# Tuning an antibody against a Setaria TPD1-like protein

The target is TPD1 protein homolog 1A-like from Setaria, possibly a single domain of it: MRDVVVTQDEGHRQSNGAKRFAVEVANRGGDAVSGIHLMCGYNFRTVRPVDTDVIVEVGHGNCLLIDGGSIAPGGTVSFGYTSYVRYDMTLLATTYDGGSS

The starting binder is an antibody Fv: VH: DVQLQESGPSLVKPSQTLSLTCSVTGDSLSNNMISWIRKFPGNRLEYMGFVFVEDMINYNPSLKSRISITRDTSKNQYYLDLNSVTTEDTATYYCANEVPGYWGQGTLVTVSA VL: DIVLTQSPATLSVTPGNSVSLSCRASQSVRYKLHWYQQKSHESPRLLIKYAKKLVSGIPSRFSGSGSGTDFTLSINSVETEDFGMYFCQQNDGQTSTFGGGTKLEIK

A model of the two together, with the target as the first chain:
Amino acid sequence: MRDVVVTQDEGHRQSNGAKRFAVEVANRGGDAVSGIHLMCGYNFRTVRPVDTDVIVEVGHGNCLLIDGGSIAPGGTVSFGYTSYVRYDMTLLATTYDGGSS
Amino acid sequence: DVQLQESGPSLVKPSQTLSLTCSVTGDSLSNNMISWIRKFPGNRLEYMGFVFVEDMINYNPSLKSRISITRDTSKNQYYLDLNSVTTEDTATYYCANEVPGYWGQGTLVTVSA
Amino acid sequence: DIVLTQSPATLSVTPGNSVSLSCRASQSVRYKLHWYQQKSHESPRLLIKYAKKLVSGIPSRFSGSGSGTDFTLSINSVETEDFGMYFCQQNDGQTSTFGGGTKLEIK
Repeated sequence: MRDVVVTQDEGHRQSNGAKRFAVEVANRGGDAVSGIHLMCGYNFRTVRPVDTDVIVEVGHGNCLLIDGGSIAPGGTVSFGYTSYVRYDMTLLATTYDGGSS
Repeated sequence: DVQLQESGPSLVKPSQTLSLTCSVTGDSLSNNMISWIRKFPGNRLEYMGFVFVEDMINYNPSLKSRISITRDTSKNQYYLDLNSVTTEDTATYYCANEVPGYWGQGTLVTVSA
Repeated sequence: DIVLTQSPATLSVTPGNSVSLSCRASQSVRYKLHWYQQKSHESPRLLIKYAKKLVSGIPSRFSGSGSGTDFTLSINSVETEDFGMYFCQQNDGQTSTFGGGTKLEIK
């Protein structure tokens, strides 16, 4: 079963022509999940800088969520970006700690 | 606490393959993104490439014909192979976790006949 | 490749004074500019990531500023352990690149 789900909602066009995209990463499993990487696109470009405490590009379309921190079971992390282009935010990698399942 | 240690020969002859190992300790369950960087005499740094999960590899285009970066997840080790070396490949070689990231101690490799 | 030009090449300072080190990119690297310190016989140590984020464990006398093409590393009240080489790195281009370095030395 896939335990981490990424969803993205597209907002309305703003006065500058860009749109706000809202991304949610949900841990639907029973174990904490960390080291979450998203495929954020090889040329990820936003109107304003993203919140690098929440999501940051680490190279070649690879984005790291919450500096590699954990999402508790049933928890979520959300962020948004403003862009002229929608970027798929698909799950690339996850990690669980050595004692947690 | 992730710790990185480079190892391999300190002397390599021209035309041979330079092979180095990066051993990662202190967080054996993480997916590590390991980069290789070298520092030439005269303090010039060159990014060589990285490996992350098995299908994600990137090489500096200037090295792409000669470089291979691989990993052994069972040993938490990462490998650099640089083919057909010349004296211009003499440098201190570092592995680093993430970009930007934390670097190992480095290993000097001299290419000399 | 994106060229990073660091200036000055050498900066002589009396401990207790403050300094600023410059890194200028040949094209925008947005926020993806990082600062390292390398002392003699040591590996590089990450100080500032993503232009202005101080790394855990680094003294607060270090700070970073700038975006796009012009970036500054500031050291408020230099201490004797701060002498050494400083490098900037970008990872926004197709290939990551480094500046040529600034040597911080005792005056």

The site spans strand residues, including V56 to G59, L92 and A93, and loop residues such as R45, T52, D53 and H60. Antibody residues carry HC (heavy chain) or LC (light chain), numbered sequentially along each chain; residues without a prefix belong to the target. All structures and outcomes here come from computation, not experiment.

## 1. HC position 33

Problem: HC M33, in CDR-H1, rests against V58. What does M to F at position 33 do?

Solution: The variant ranks far below the starting design. The phenylalanine cannot be placed with confidence, so a poor fit for the rigid ring is only a guess.

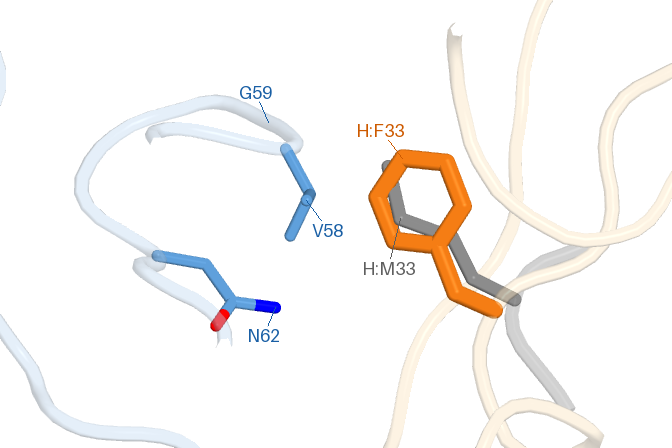
HC M to F at position 33 near V58, G59 and N62, with the old side chain gray, the new orange and the target blue. Dashes in these pictures mark polar contacts in a single prediction; the text counts only contacts that most of the models share.

## 2. HC position 58

Problem: HC N58, in CDR-H2, touches and hydrogen-bonds to H60. How does N to Q at position 58 fare?

Solution: Predicted affinity increases, making this the best design so far. Glutamine keeps the same contacts, while LC Y31 gains a hydrogen bond to the E57 backbone and LC K32 loses its salt bridge to E57. The longer amide may let the antibody settle differently.

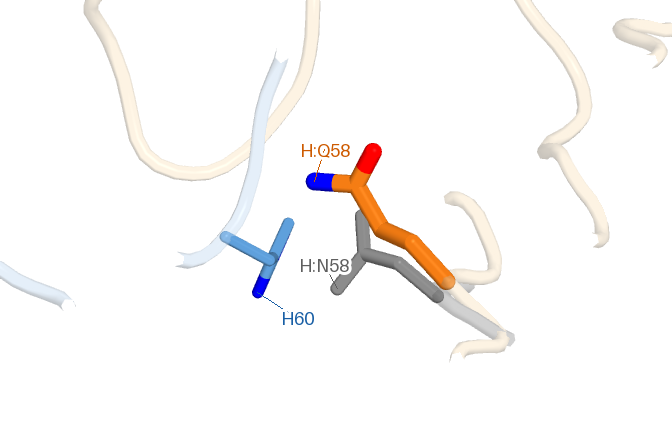
HC N to Q at position 58, beside H60.

## 3. LC position 31

Problem: LC Y31, in CDR-L1, lies against T52 and V56 and hydrogen-bonds to E57's side chain and backbone. What about Y to Q at position 31?

Solution: It scores below the best design so far. Glutamine finds no lasting contact, probably because it cannot replace the ring's broad surface.

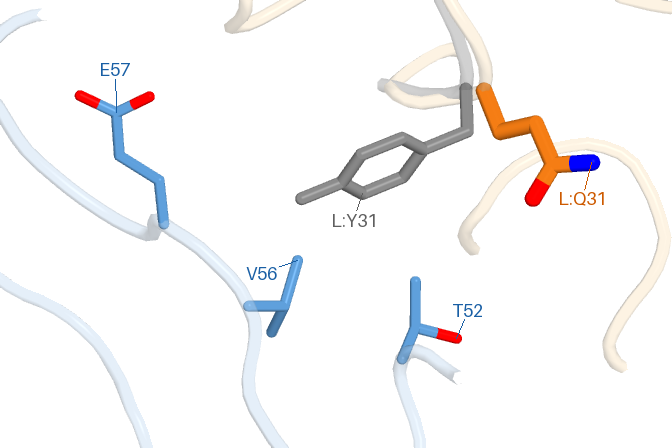
LC Y to Q at position 31, with T52, V56 and E57.

## 4. LC positions 32 and 91

Problem: LC K32 leans on E57, and LC N91, in CDR-L3, grazes E57 and V58. What follows from K to L at position 32 with N to H at position 91?

Solution: The pair ranks higher and is carried forward. Leucine still leans on E57, histidine meets V58, and both LC H91 and LC Y50 gain hydrogen bonds to the E57 backbone. A closer grip on this strand may explain the gain, though neither mutation can be credited alone.

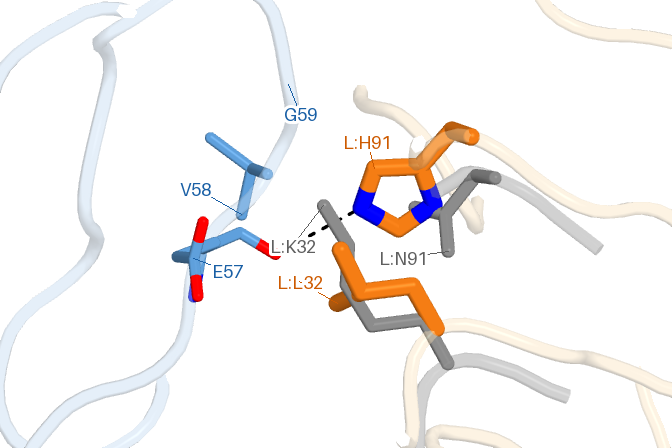
LC K to L at position 32 and N to H at position 91, with E57, V58 and G59.

## 5. LC position 53

Problem: LC K53, in CDR-L2, forms a salt bridge with D53 and a hydrogen bond to the T52 backbone. How does K to N at position 53 compare?

Solution: Predicted affinity decreases sharply. Asparagine hydrogen-bonds to T52, but the salt bridge disappears, as do the bonds from LC Y50 and LC H91 to E57. This acidic spot seems to need a long, positive partner.

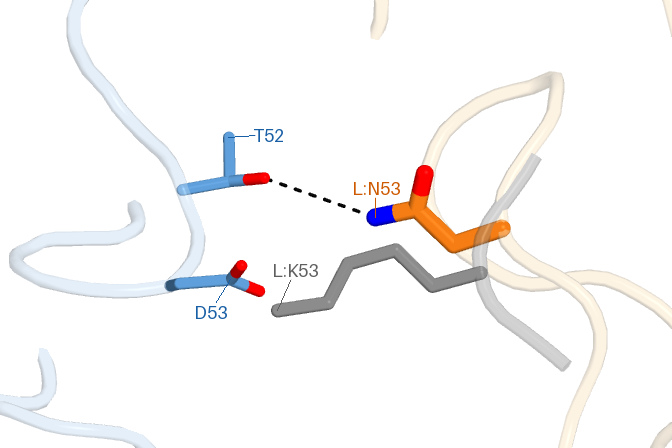
LC K to N at position 53, with T52 and D53.

## 6. HC position 56 and LC position 50

Problem: HC M56 nestles against M39 and L92; LC Y50 covers V56 and bonds to the E57 backbone. What happens with HC M to N at position 56 and LC Y to K at position 50?

Solution: The variant ranks lower. Asparagine hydrogen-bonds to N62 and the H60 backbone, while lysine touches T52 and V56 and bonds to the T52 backbone. These gains apparently do not repay the lost hydrophobic packing and E57 bonds, though each mutation's share is unclear.

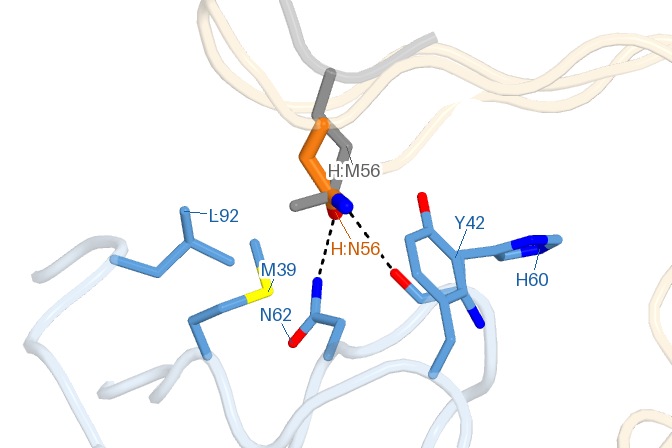
HC M to N at position 56, among M39, Y42, H60, N62 and L92.

## 7. HC position 53 and LC position 92

Problem: HC V53 touches L92. LC D92 pairs with R45 but sits near the similarly charged E57. What comes of HC V to L at position 53 with LC D to A at position 92?

Solution: The ranking is essentially unchanged, and neither mutation is kept. Leucine extends to A93, alanine leaves the target, and LC H91 loses its hold on E57 and V58. Gains and losses may cancel.

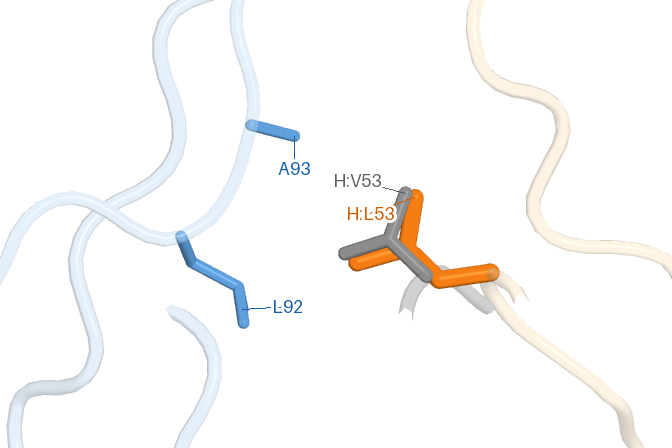
HC V to L at position 53, with L92 and A93.

## 8. HC position 29

Problem: HC L29, in CDR-H1, initially touched G98 but now has no stable partner. What does L to G at position 29 do?

Solution: It scores above the best design so far and replaces it. Glycine only brushes T95, and LC K53 now also rests on T52. These contacts explain little; a more flexible loop is one possibility.

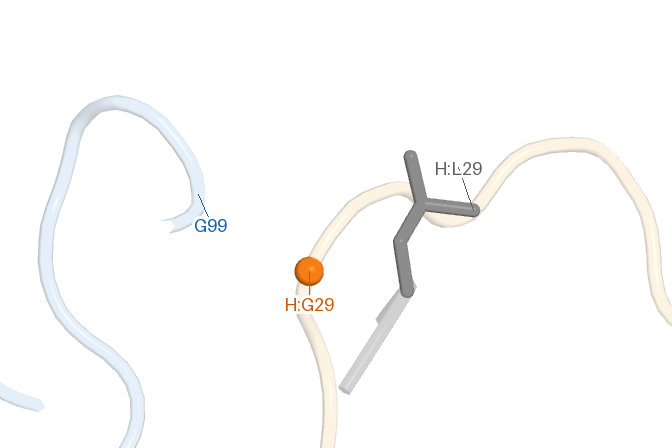
HC L to G at position 29, near G99.

## 9. LC position 30

Problem: LC R30 forms a salt bridge with E57, bonds to the F44 backbone and lies against R45 despite their like charges. How does R to K at position 30 fare?

Solution: This variant ranks much lower. Lysine keeps all those contacts, so they do not explain the drop. Arginine's flat guanidinium may position the antibody better, since contacts vanish elsewhere, including LC Y50's bond to E57.

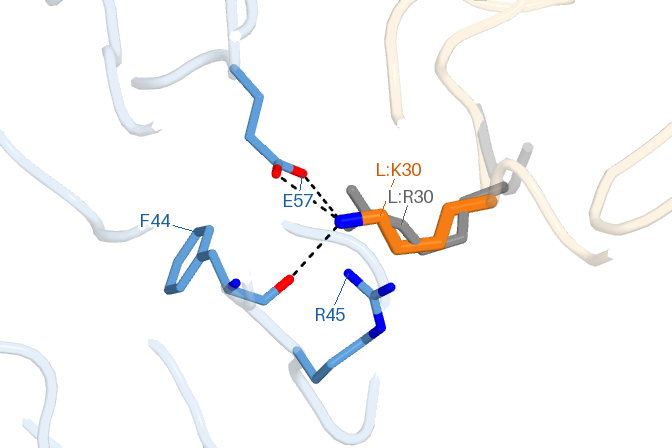
LC R to K at position 30, with F44, R45 and E57.

## 10. LC position 50

Problem: LC Y50, in CDR-L2, still covers V56 and bonds to the E57 backbone. What does Y to K at position 50 do alone?

Solution: Predicted affinity decreases steeply. Lysine still touches V56, pairs with D53 and bonds to the T52 backbone, while LC K53 loses T52. It appears to compete with its neighbor while abandoning E57.

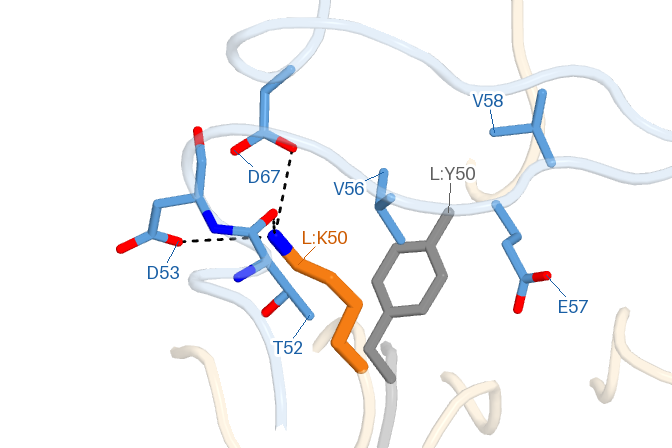
LC Y to K at position 50, with T52, D53, V56, E57, V58 and D67.

## 11. LC position 31

Problem: LC Y31 touches T52 and hydrogen-bonds to E57. What about Y to E at position 31?

Solution: The variant scores far below the best design so far. Glutamate merely skims P49. As with glutamine, the ring is missing, and repulsion from E57 may add to the cost.

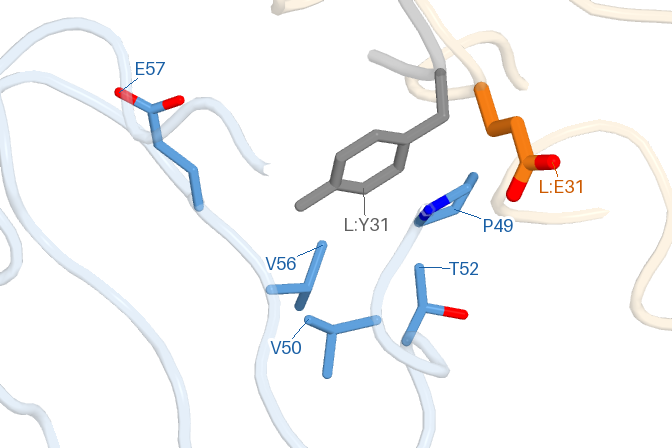
LC Y to E at position 31, with P49, V50, T52, V56 and E57.

## 12. LC positions 30 and 95

Problem: LC R30 engages F44, R45 and E57, while LC T95, in CDR-L3, has no consistent contact. What follows from R to K at position 30 with T to I at position 95?

Solution: The pair ranks far lower. Lysine again keeps its partners, and isoleucine only grazes H60. The lysine is the likely cause, given its effect alone.

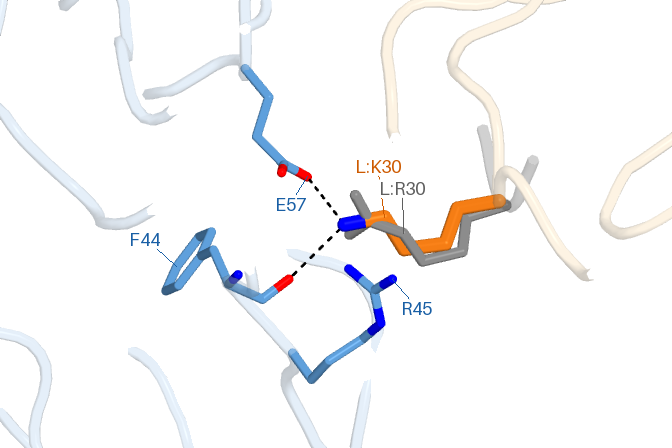
LC R to K at position 30, shown with F44, R45 and E57.

## 13. LC position 31

Problem: LC Y31 sets its ring against T52 and hydrogen-bonds to E57. How does Y to W at position 31 compare?

Solution: There is a large decrease in predicted affinity. Tryptophan rests on P49 instead, leaving T52 and E57. With the glutamine and glutamate results, this suggests that tyrosine's shape and hydroxyl matter together.

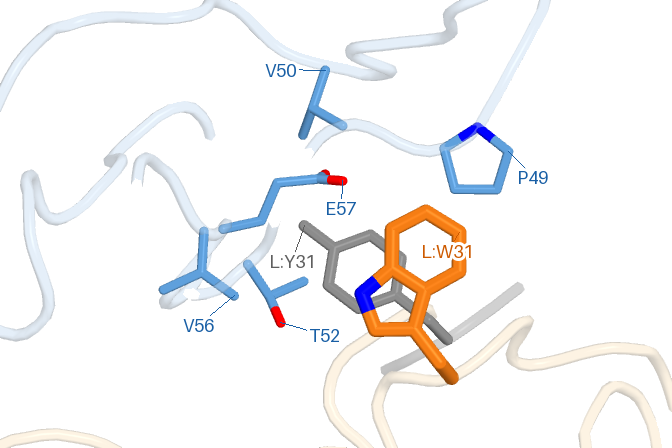
LC Y to W at position 31, with P49, V50, T52, V56 and E57.

## 14. LC positions 93 and 95

Problem: Neither LC G93 nor LC T95 reliably meets the target. What happens with G to A at position 93 and T to D at position 95?

Solution: The variant scores about level and is not kept. HC Q58 stops resting on H60, but both new residues stay clear of the target, which probably explains the small effect.

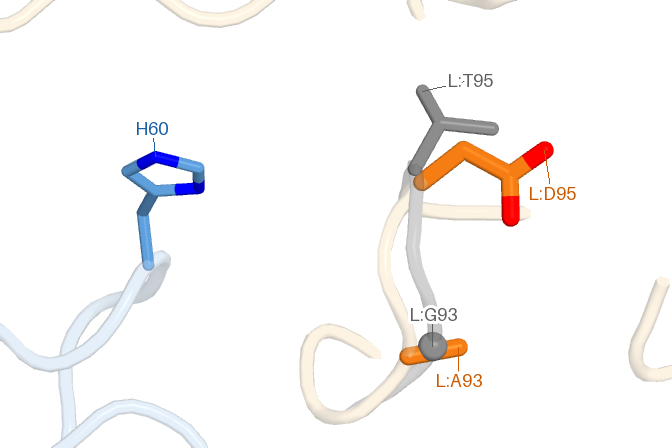
LC G to A at position 93 and T to D at position 95, near H60.

## 15. HC position 31

Problem: HC N31, in CDR-H1, touches A93 and hydrogen-bonds to the T94 backbone. What does N to D at position 31 do?

Solution: It ranks lower. Aspartate makes only faint contact with T94 and T95, perhaps because it lacks the amide's hydrogen-bond donor.

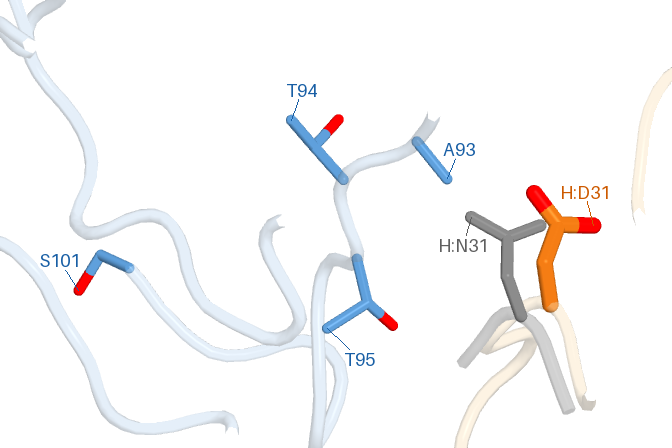
HC N to D at position 31, with A93, T94, T95 and S101.

## 16. LC position 92

Problem: LC D92 forms a salt bridge with R45, close to the negative E57. How does D to N at position 92 fare?

Solution: Predicted affinity decreases. Asparagine hardly reaches R45, suggesting that the salt bridge outweighs the repulsion. Alanine also lost this bridge in variant 7, where the accompanying HC mutation may have compensated.

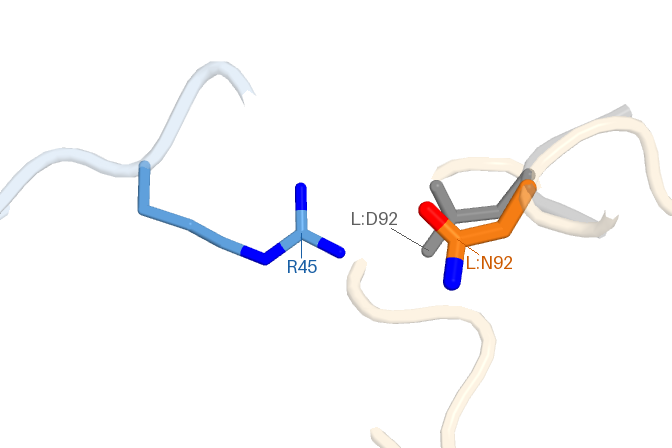
LC D to N at position 92, beside R45.

## What the target wants

The best design overall is variant 8: VH: DVQLQESGPSLVKPSQTLSLTCSVTGDSGSNNMISWIRKFPGNRLEYMGFVFVEDMIQYNPSLKSRISITRDTSKNQYYLDLNSVTTEDTATYYCANEVPGYWGQGTLVTVSA VL: DIVLTQSPATLSVTPGNSVSLSCRASQSVRYLLHWYQQKSHESPRLLIKYAKKLVSGIPSRFSGSGSGTDFTLSINSVETEDFGMYFCQQHDGQTSTFGGGTKLEIK

It carries HC L to G at position 29, HC N to Q at position 58, LC K to L at position 32 and LC N to H at position 91. It ranks far above the start, with a moderately confident predicted interface.

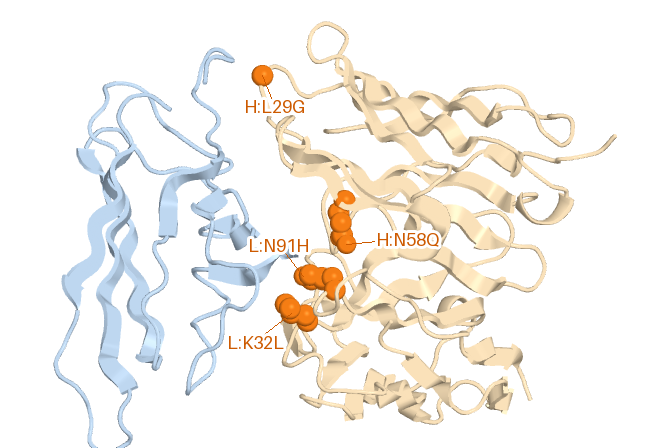
The final complex, with the target pale blue, the binder pale orange and the changed side chains as orange spheres.

The predictions favor surrounding E57 with hydrogen bonds from LC Y31, LC Y50 and LC H91, with LC L32 packed alongside. They also favor matched charges: LC R30 for E57, LC K53 for D53 and LC D92 for R45. LC K49 pairs with D67 but is untested.

On the heavy chain, they favor amides at HC 31 and 58, facing T94 and H60, and glycine at HC 29. Hydrophobic HC F52, HC V53 and HC M56 cover the patch around L92, and HC F50 meets H60, though none is tested alone.

The predictions argue against replacing either LC tyrosine, neutralizing LC K53 or LC D92 on its own, and placing aspartate at HC 31 or phenylalanine at HC 33. Even the conservative swap of arginine for lysine at LC 30 carries a large predicted cost.